# Mutating a nanobody against UPF0225 protein F9K25_04390

The target is UPF0225 protein F9K25_04390, from Pseudomonadota.

Target sequence: MNAGSACPCDLGKAYAACCGPYLDHAQRPATAEALMRSRYSGYVLARKDYLLRTWHESTRPGALDLNDAGTVRWLGLKILRTEAGGPDDARGVVEFVARYKVGGKAHRLHETSRFVREGGQWFYLDGA

Starting nanobody (both chains numbered sequentially): EVQLVESGGGLVQAGGSLRLSCVASGIGYRLSLVAWYRQPPGNERDWVATISDEETSYADSVKGRFTVSRDNAKNTLYLQMNSLEPEDTATYYCWDFIALIWGQGTLVTVSS

Folding the sequences together gives this model.
Amino acid sequence: MNAGSACPCDLGKAYAACCGPYLDHAQRPATAEALMRSRYSGYVLARKDYLLRTWHESTRPGALDLNDAGTVRWLGLKILRTEAGGPDDARGVVEFVARYKVGGKAHRLHETSRFVREGGQWFYLDGA
Amino acid sequence: EVQLVESGGGLVQAGGSLRLSCVASGIGYRLSLVAWYRQPPGNERDWVATISDEETSYADSVKGRFTVSRDNAKNTLYLQMNSLEPEDTATYYCWDFIALIWGQGTLVTVSS
């Protein structure tokens, strides 16, 4: 990934100034939205390691499957709303639309995701 | 831990029908963006069908014959396979694009 490339999360910043520190340099997102955007970038960039370590242990998939089908081709992200999830909150909610392509056709994924902060670190919990 | 378990495979004659199920389990787990894939003997896994809350899509080779559906209350993904042909012989797998996990597979054999 080029440091000057646009960040996949569509915040209008270069990757190195947006999600790169989280994915590549072990910096921690300060908010649920920042975590959600970085996890989206993780899906775009096939960063299973990042996705697993930011997944709350109570809901995390067990073993990684070595026989990936690959990812869908992610086409963009739009955050619709957030509820709590600030630097001092214990919980956060992020509602978003992600666009993706499979089978030659574009589709929309509309999700409301829950996040928890434990030990000063945000984790993805589940989709509501 | 999150797991996907397929069932419903078996031996069927050409022209026949079969319904596959994929049951997802795990605390807090819900189906989001999921798909069926199949692996014919000696070949790579091929995409069959994808389903999300509001949309479905199908590979050209199965369109009109297969129907993907799901029951969110049961965390179960289904594949209804009609007008089966020998070329549909494969191990069928469910896949979750968000959880990044495969099921163990269920074998479908279509005889002439």

All structures and binding effects described here were predicted by computation, and none was measured.

Mutant 1. R30E + E55S + I101Y reduced predicted binding. In the nanobody's CDR1, Arg30 had hydrogen-bonded to the backbone of target Gly127, whereas Glu30 only rested against target Ala128. In CDR2, Ser55 kept a hydrogen bond to target His107 but lost the glutamate's packing, and CDR3 position 101 stayed marginal. Losing arginine's long hydrogen-bond donor may have contributed. The starting design remained the parent.

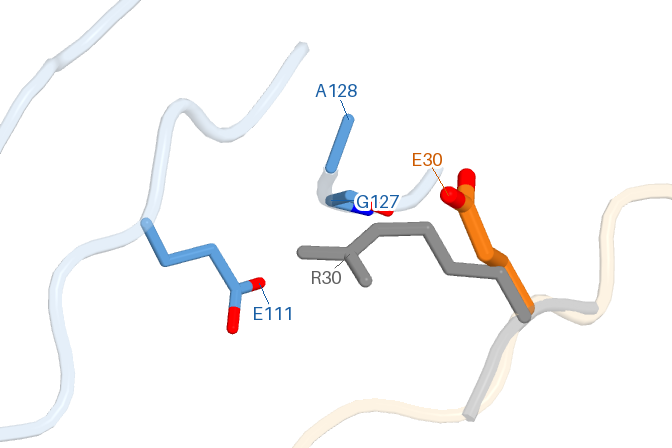
R30E near target Glu111, Gly127 and Ala128, with the old side chain in gray, the new one in orange and target residues in blue. Throughout, dashed lines are the polar contacts of just the one model drawn; the discussion ignores those that don't recur across predictions.

Mutant 2. With I27Y + L33T + F97E, the modelled interface deteriorated sharply, and no reliable binding arrangement emerged. In the parent, Ile27 only grazed the target, but CDR1's Leu33 lay against target Tyr100 and CDR3's Phe97 against target Thr71 and Val72. Polar or charged replacements probably suited these two hydrophobic contacts poorly.

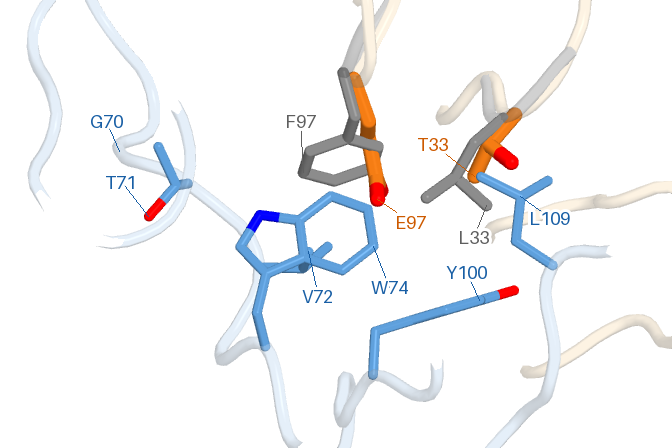
F97E and L33T laid onto the parent's pose, near target Thr71, Val72, Trp74 and Tyr100.

Mutant 3. I27T + R30K + I98F left predicted binding essentially unchanged. In CDR3, Phe98 kept the backbone hydrogen bond to target Tyr43 and the packing on Trp74, and also reached Leu109 and Glu111. However, Lys30 lost the bond to target Gly127, while Thr27 remained peripheral. Gains and losses may have cancelled, and the parent was kept.

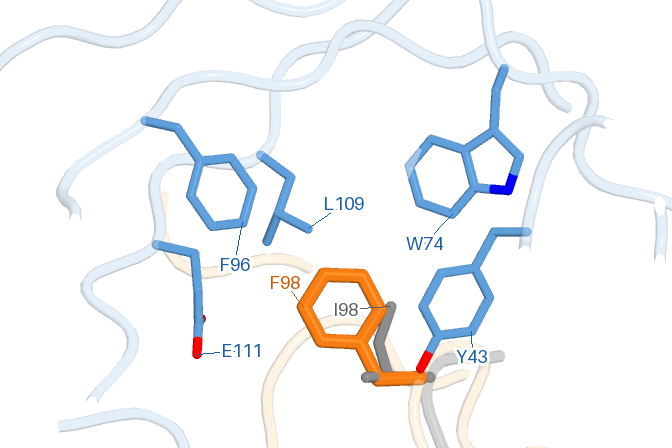
I98F among target Tyr43, Trp74, Phe96, Leu109 and Glu111.

Mutant 4. I27A + S52R + D53G brought a large predicted loss, with no dependable placement of the nanobody. The original residues had made little contact: CDR2's Ser52 just brushed target Tyr100 and Arg108, and Asp53 touched nothing consistently. A long, positive arginine beside target Arg108 could have caused crowding and repulsion, and glycine may have loosened the loop.

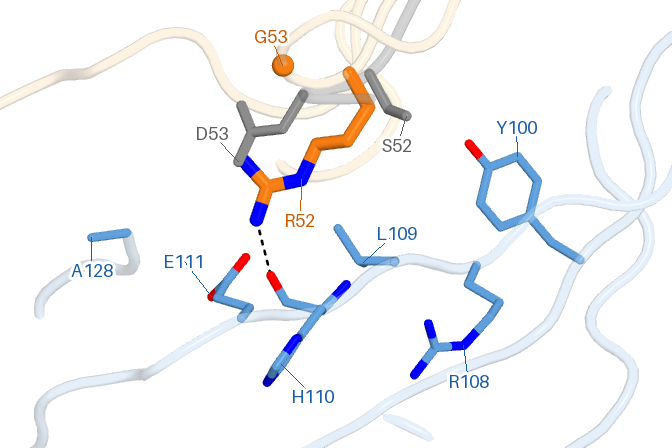
S52R and D53G near target Tyr100 and the stretch from Arg108 to Glu111.

Mutant 5. For G28L + E55M + F97V, predicted binding was greatly reduced. Val97 still met target Val72 but no longer reached Thr71. Met55 packed on target His107 without the glutamate's hydrogen bond, and CDR1's Leu28 found no lasting partner. The bond from Ser32 to target Glu111 also disappeared. New contacts from nanobody Ser57 and Ala99 apparently could not compensate.

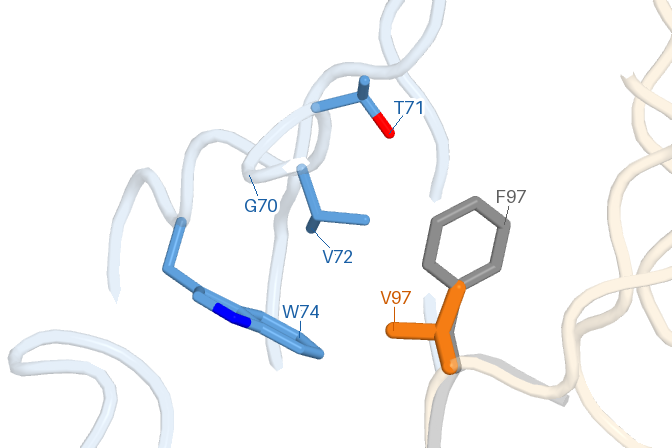
F97V beside target Gly70, Thr71, Val72 and Trp74.

Mutant 6. The modelled interface deteriorated badly with D53P + E55Y + I98W, and the nanobody adopted a different pose. Pro53 touched target Ala128, and Tyr55 left target His107 to bond with the backbone of His110. Trp98 retained the backbone bond to target Tyr43 and traded Trp74 for Phe96, Leu109 and Glu111. With the whole pose altered, these contacts could not identify a culprit.

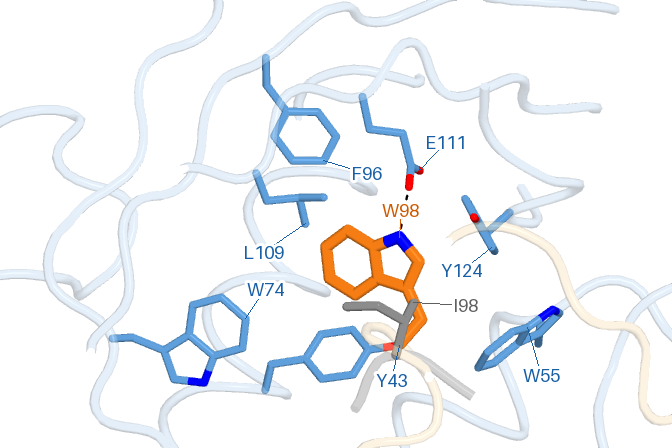
I98W with target Tyr43, Trp55, Trp74, Phe96, Leu109, Glu111 and Tyr124.

Mutant 7. L33F + S52L + S57A produced a steep predicted loss and no trustworthy complex. Leu33 and Ser52 had both been close to target Tyr100, so enlarging them together may have overfilled that area. CDR2's Ser57 had only skimmed target Val102 and His107, leaving little direct contact for alanine to lose.

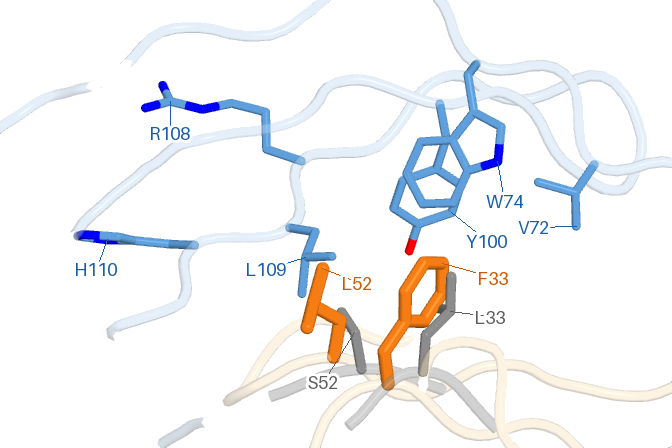
L33F and S52L near target Trp74, Tyr100, Arg108 and Leu109.

Mutant 8. Predicted binding fell heavily with G28S + L33P + S57H, and the nanobody had no well-defined position. Gly28 and Ser57 had been on the fringe of the interface. Proline removed the leucine that met target Tyr100 and, because it restricts the backbone, may also have distorted the end of CDR1.

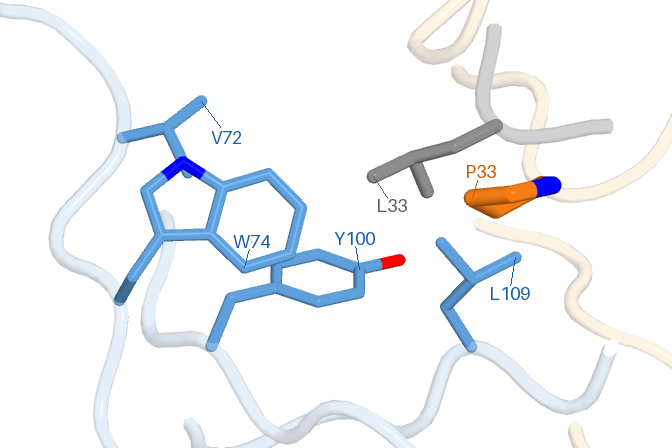
L33P facing target Val72, Trp74, Tyr100 and Leu109.

Mutant 9. I27H + G28K + L33W caused a large predicted loss, again without a credible pose. Ile27 and Gly28 had sat lightly by target Thr59. Tryptophan was perhaps too big for leucine's place against target Tyr100, although replacing the flexible Gly28 could also have reshaped the loop.

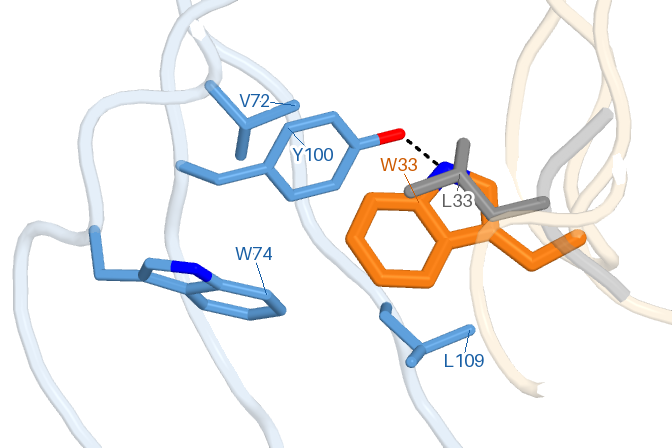
L33W facing target Val72, Trp74, Tyr100 and Leu109.

Mutant 10. S32M + E55Q + S57V made the modelled interface deteriorate severely, leaving no reliable structure to inspect. Methionine lacks the hydroxyl that let CDR1's Ser32 bond to target Glu111, a plausible cost. Glutamine could in principle have preserved the Glu55 bond to target His107, while Val57 replaced a serine with only faint contacts.

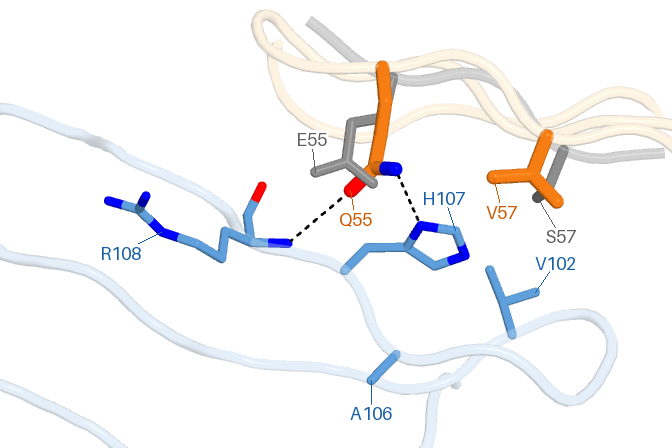
E55Q and S57V near target Val102, Ala106, His107 and Arg108.

Mutant 11. S52D + I98W + A99R improved predicted binding. Where serine had hardly touched, Asp52 hydrogen-bonded to target His107 and the backbone of Arg108. Trp98 kept the Tyr43 backbone bond and spread over target Met36, Tyr43, Trp74, Phe96 and Leu109. In CDR3, Arg99 packed on target Trp55, which alanine had only approached. Nanobody Glu55 switched to a salt bridge with target Lys105, and Ser32 lost its bond. Added polar and hydrophobic contacts probably shared the credit, and this mutant became the parent.

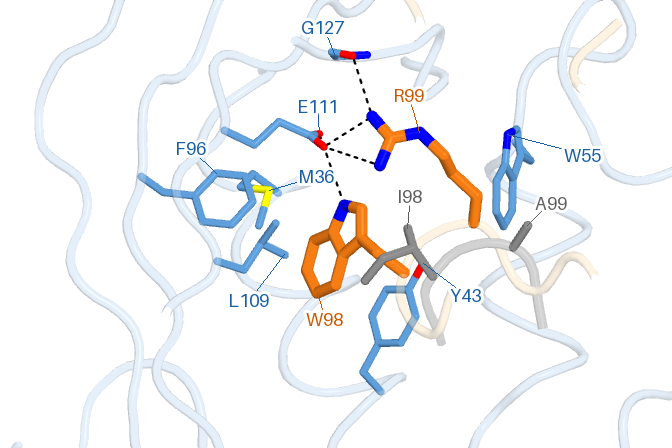
I98W and A99R with target Met36, Tyr43, Trp55, Phe96 and Leu109.

Mutant 12. A large predicted loss followed S32V + D52Q + R99A, and the binding mode became uncertain. Alanine removed the long side chain lying on target Trp55. Glutamine, longer than aspartate, may have been unable to reproduce the bonds to target His107 and Arg108. Ser32 had only lightly touched target Leu109 in this parent.

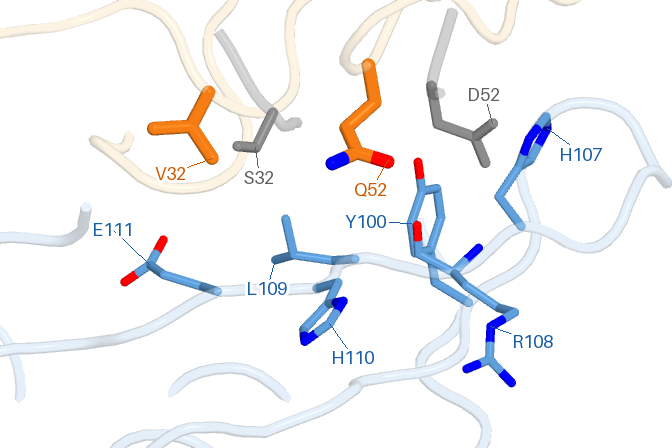
D52Q and S32V near target Tyr100 and the strand from His107 to Glu111.

Mutant 13. E55D + W98I + R99A strongly reduced predicted binding. Asp55 bonded to target His107 instead of pairing with Lys105, and nanobody Asp52 lost its own His107 bond. Ile98 kept the Tyr43 backbone bond but packed only on target Trp74 and Leu109, while Ala99 barely reached target Trp55. Shortening all three side chains seemed to thin the interface too far.

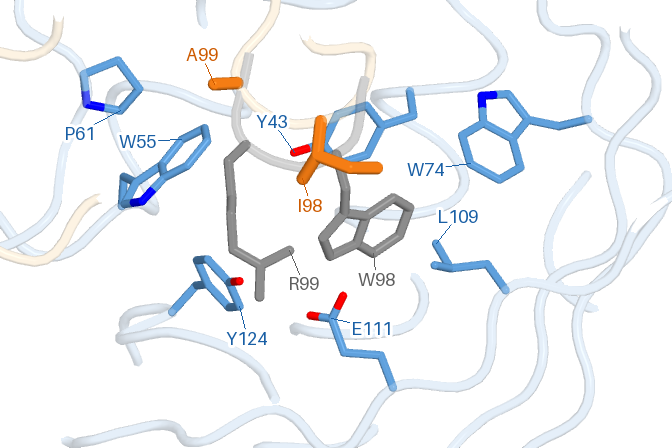
W98I and R99A with target Tyr43, Trp55, Pro61, Trp74 and Leu109.

Mutant 14. With S32F + L33F + F97W, the modelled interface deteriorated drastically and no convincing pose remained. The parent's Leu33 was already fitted against target Trp74, Tyr100 and Leu109, with Phe97 on target Val72 and Ser32 near Leu109. Enlarging all three probably demanded more room than this surface offered.

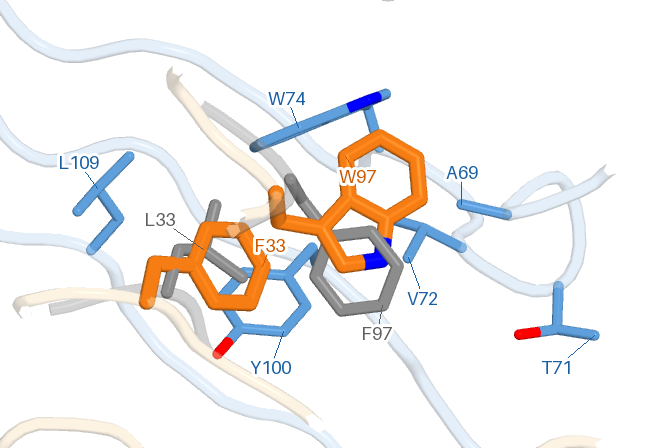
L33F and F97W near target Thr71, Val72, Trp74, Tyr100 and Leu109.

Mutant 15. I27V + E55T + F97Y gave a predicted gain. Tyr97 packed on target Tyr100, whereas phenylalanine had rested on Val72. Thr55 gave up the salt bridge but packed on both target Lys105 and His107, and Val27, like isoleucine, made no lasting contact. Retaining a six-membered ring at 97 and fitting CDR2 more closely may both have helped. All three mutations were carried forward.

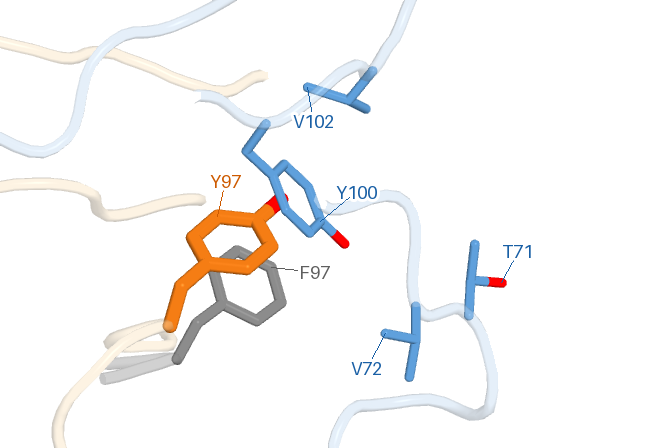
F97Y with target Thr71, Val72, Tyr100 and Val102.

Mutant 16. The modelled interface improved with D52N + S57A + W98I, and the pose shifted. Asn52, whose amide can both donate and accept hydrogen bonds, kept the bond to the target's Arg108 backbone and exchanged His107 for Tyr100. Ala57 lost serine's contacts with target Lys105 and His107, and Ile98 kept only the Tyr43 backbone bond. Meanwhile, nanobody Arg30 formed a salt bridge with target Glu111, Ser32 bonded to it again, and Val2 returned to target Pro61. The repositioning apparently outweighed the lost tryptophan packing, and this mutant became the parent.

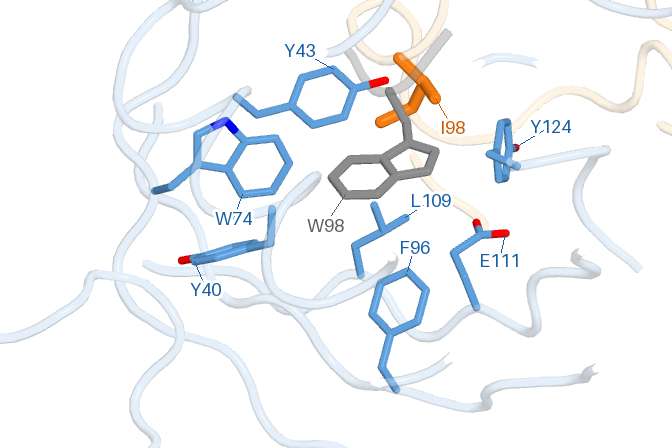
W98I with target Tyr40, Tyr43, Trp74, Phe96, Leu109 and Glu111.

Mutant 17. T50Y + A57Y + Y97L led to a major predicted loss, with no reliable docking position. CDR2's Thr50 had packed on target Val102, with Ala57 just touching Val102 and His107, so two tyrosines may have crowded this spot. Leucine also removed the ring that now lay along target Gly70, Thr71 and Val72.

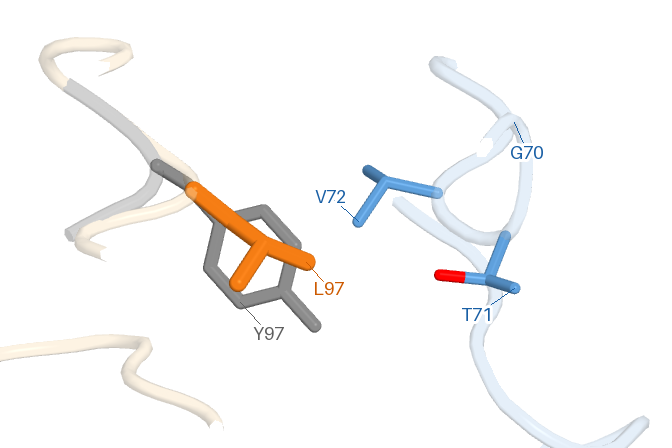
Y97L beside target Gly70, Thr71 and Val72.

Mutant 18. Predicted binding was much reduced by G28I + L33H + Y97L. His33 hydrogen-bonded to target Tyr100 and still touched Leu109, but lost leucine's packing on Trp74 and Tyr100. Leu97 moved off target Gly70 and Thr71 toward Trp74 and Tyr100, and Ile28 made no stable contact. Both Arg30 and Ser32 let go of target Glu111. One new hydrogen bond seemed a poor exchange for these losses, and the parent stood.

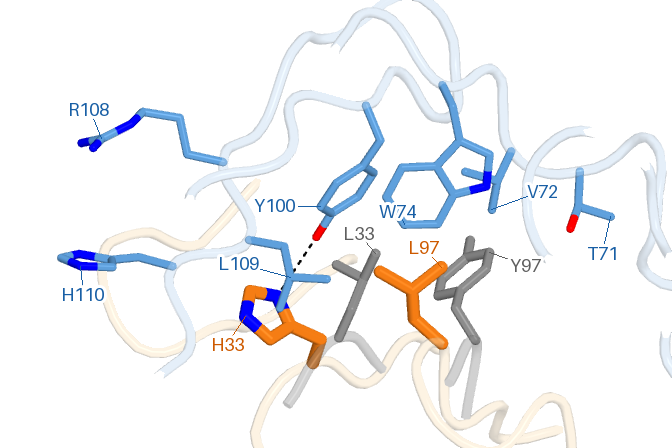
Y97L and L33H with target Thr71, Val72, Trp74, Tyr100 and Leu109.

The best design was mutant 16, a large predicted gain over the start, with a confidently modelled interface. It carried I27V + S52N + E55T + S57A + F97Y + A99R.

Final nanobody: EVQLVESGGGLVQAGGSLRLSCVASGVGYRLSLVAWYRQPPGNERDWVATINDETTAYADSVKGRFTVSRDNAKNTLYLQMNSLEPEDTATYYCWDYIRLIWGQGTLVTVSS

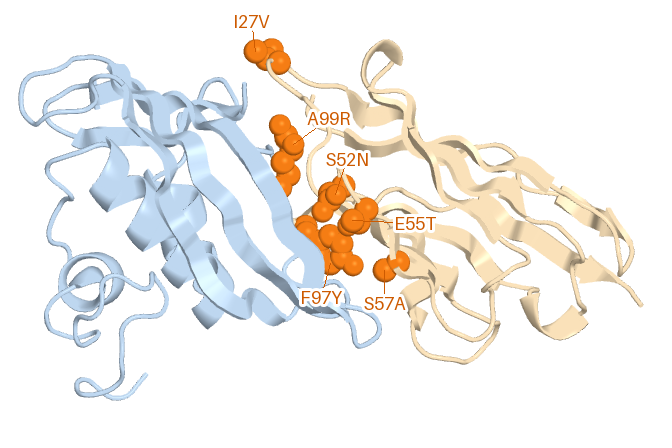
The final complex, with the target in pale blue, the nanobody in pale orange and side chains that differ from the start as orange spheres.

Because mutations always came in threes, the preferences at single positions are inferences. At the centre, the predictions favor leucine at nanobody position 33, against target Trp74, Tyr100 and Leu109, and a six-membered aromatic ring at 97, along target Gly70 to Val72. Every mutant that replaced Leu33, or put anything but phenylalanine or tyrosine at 97, showed a large predicted loss. Arg99 supplied a long side chain for target Trp55 and Pro61. Position 98 was more permissive: isoleucine, phenylalanine and tryptophan all made the backbone bond to target Tyr43, and more packing there did not guarantee a gain.

Around this centre, the predictions favor well-placed polar groups: Arg30 and Ser32 for target Glu111, asparagine or aspartate at 52 for the Arg108 backbone, Glu54 for the Arg108 side chain, and Thr55 for His107. The unmutated nanobody residues Tyr37, Trp95 and Trp102 covered the target loop around Ala69 and Gly70, Trp47 and Thr50 met target Val102, and Leu100 lay on target Tyr43 and Lys48. The changes to avoid, judging by the predictions, are larger side chains at 32, 50 and 57, long or hydrophobic ones at 52, replacing Gly28, and trimming Arg99 back to alanine.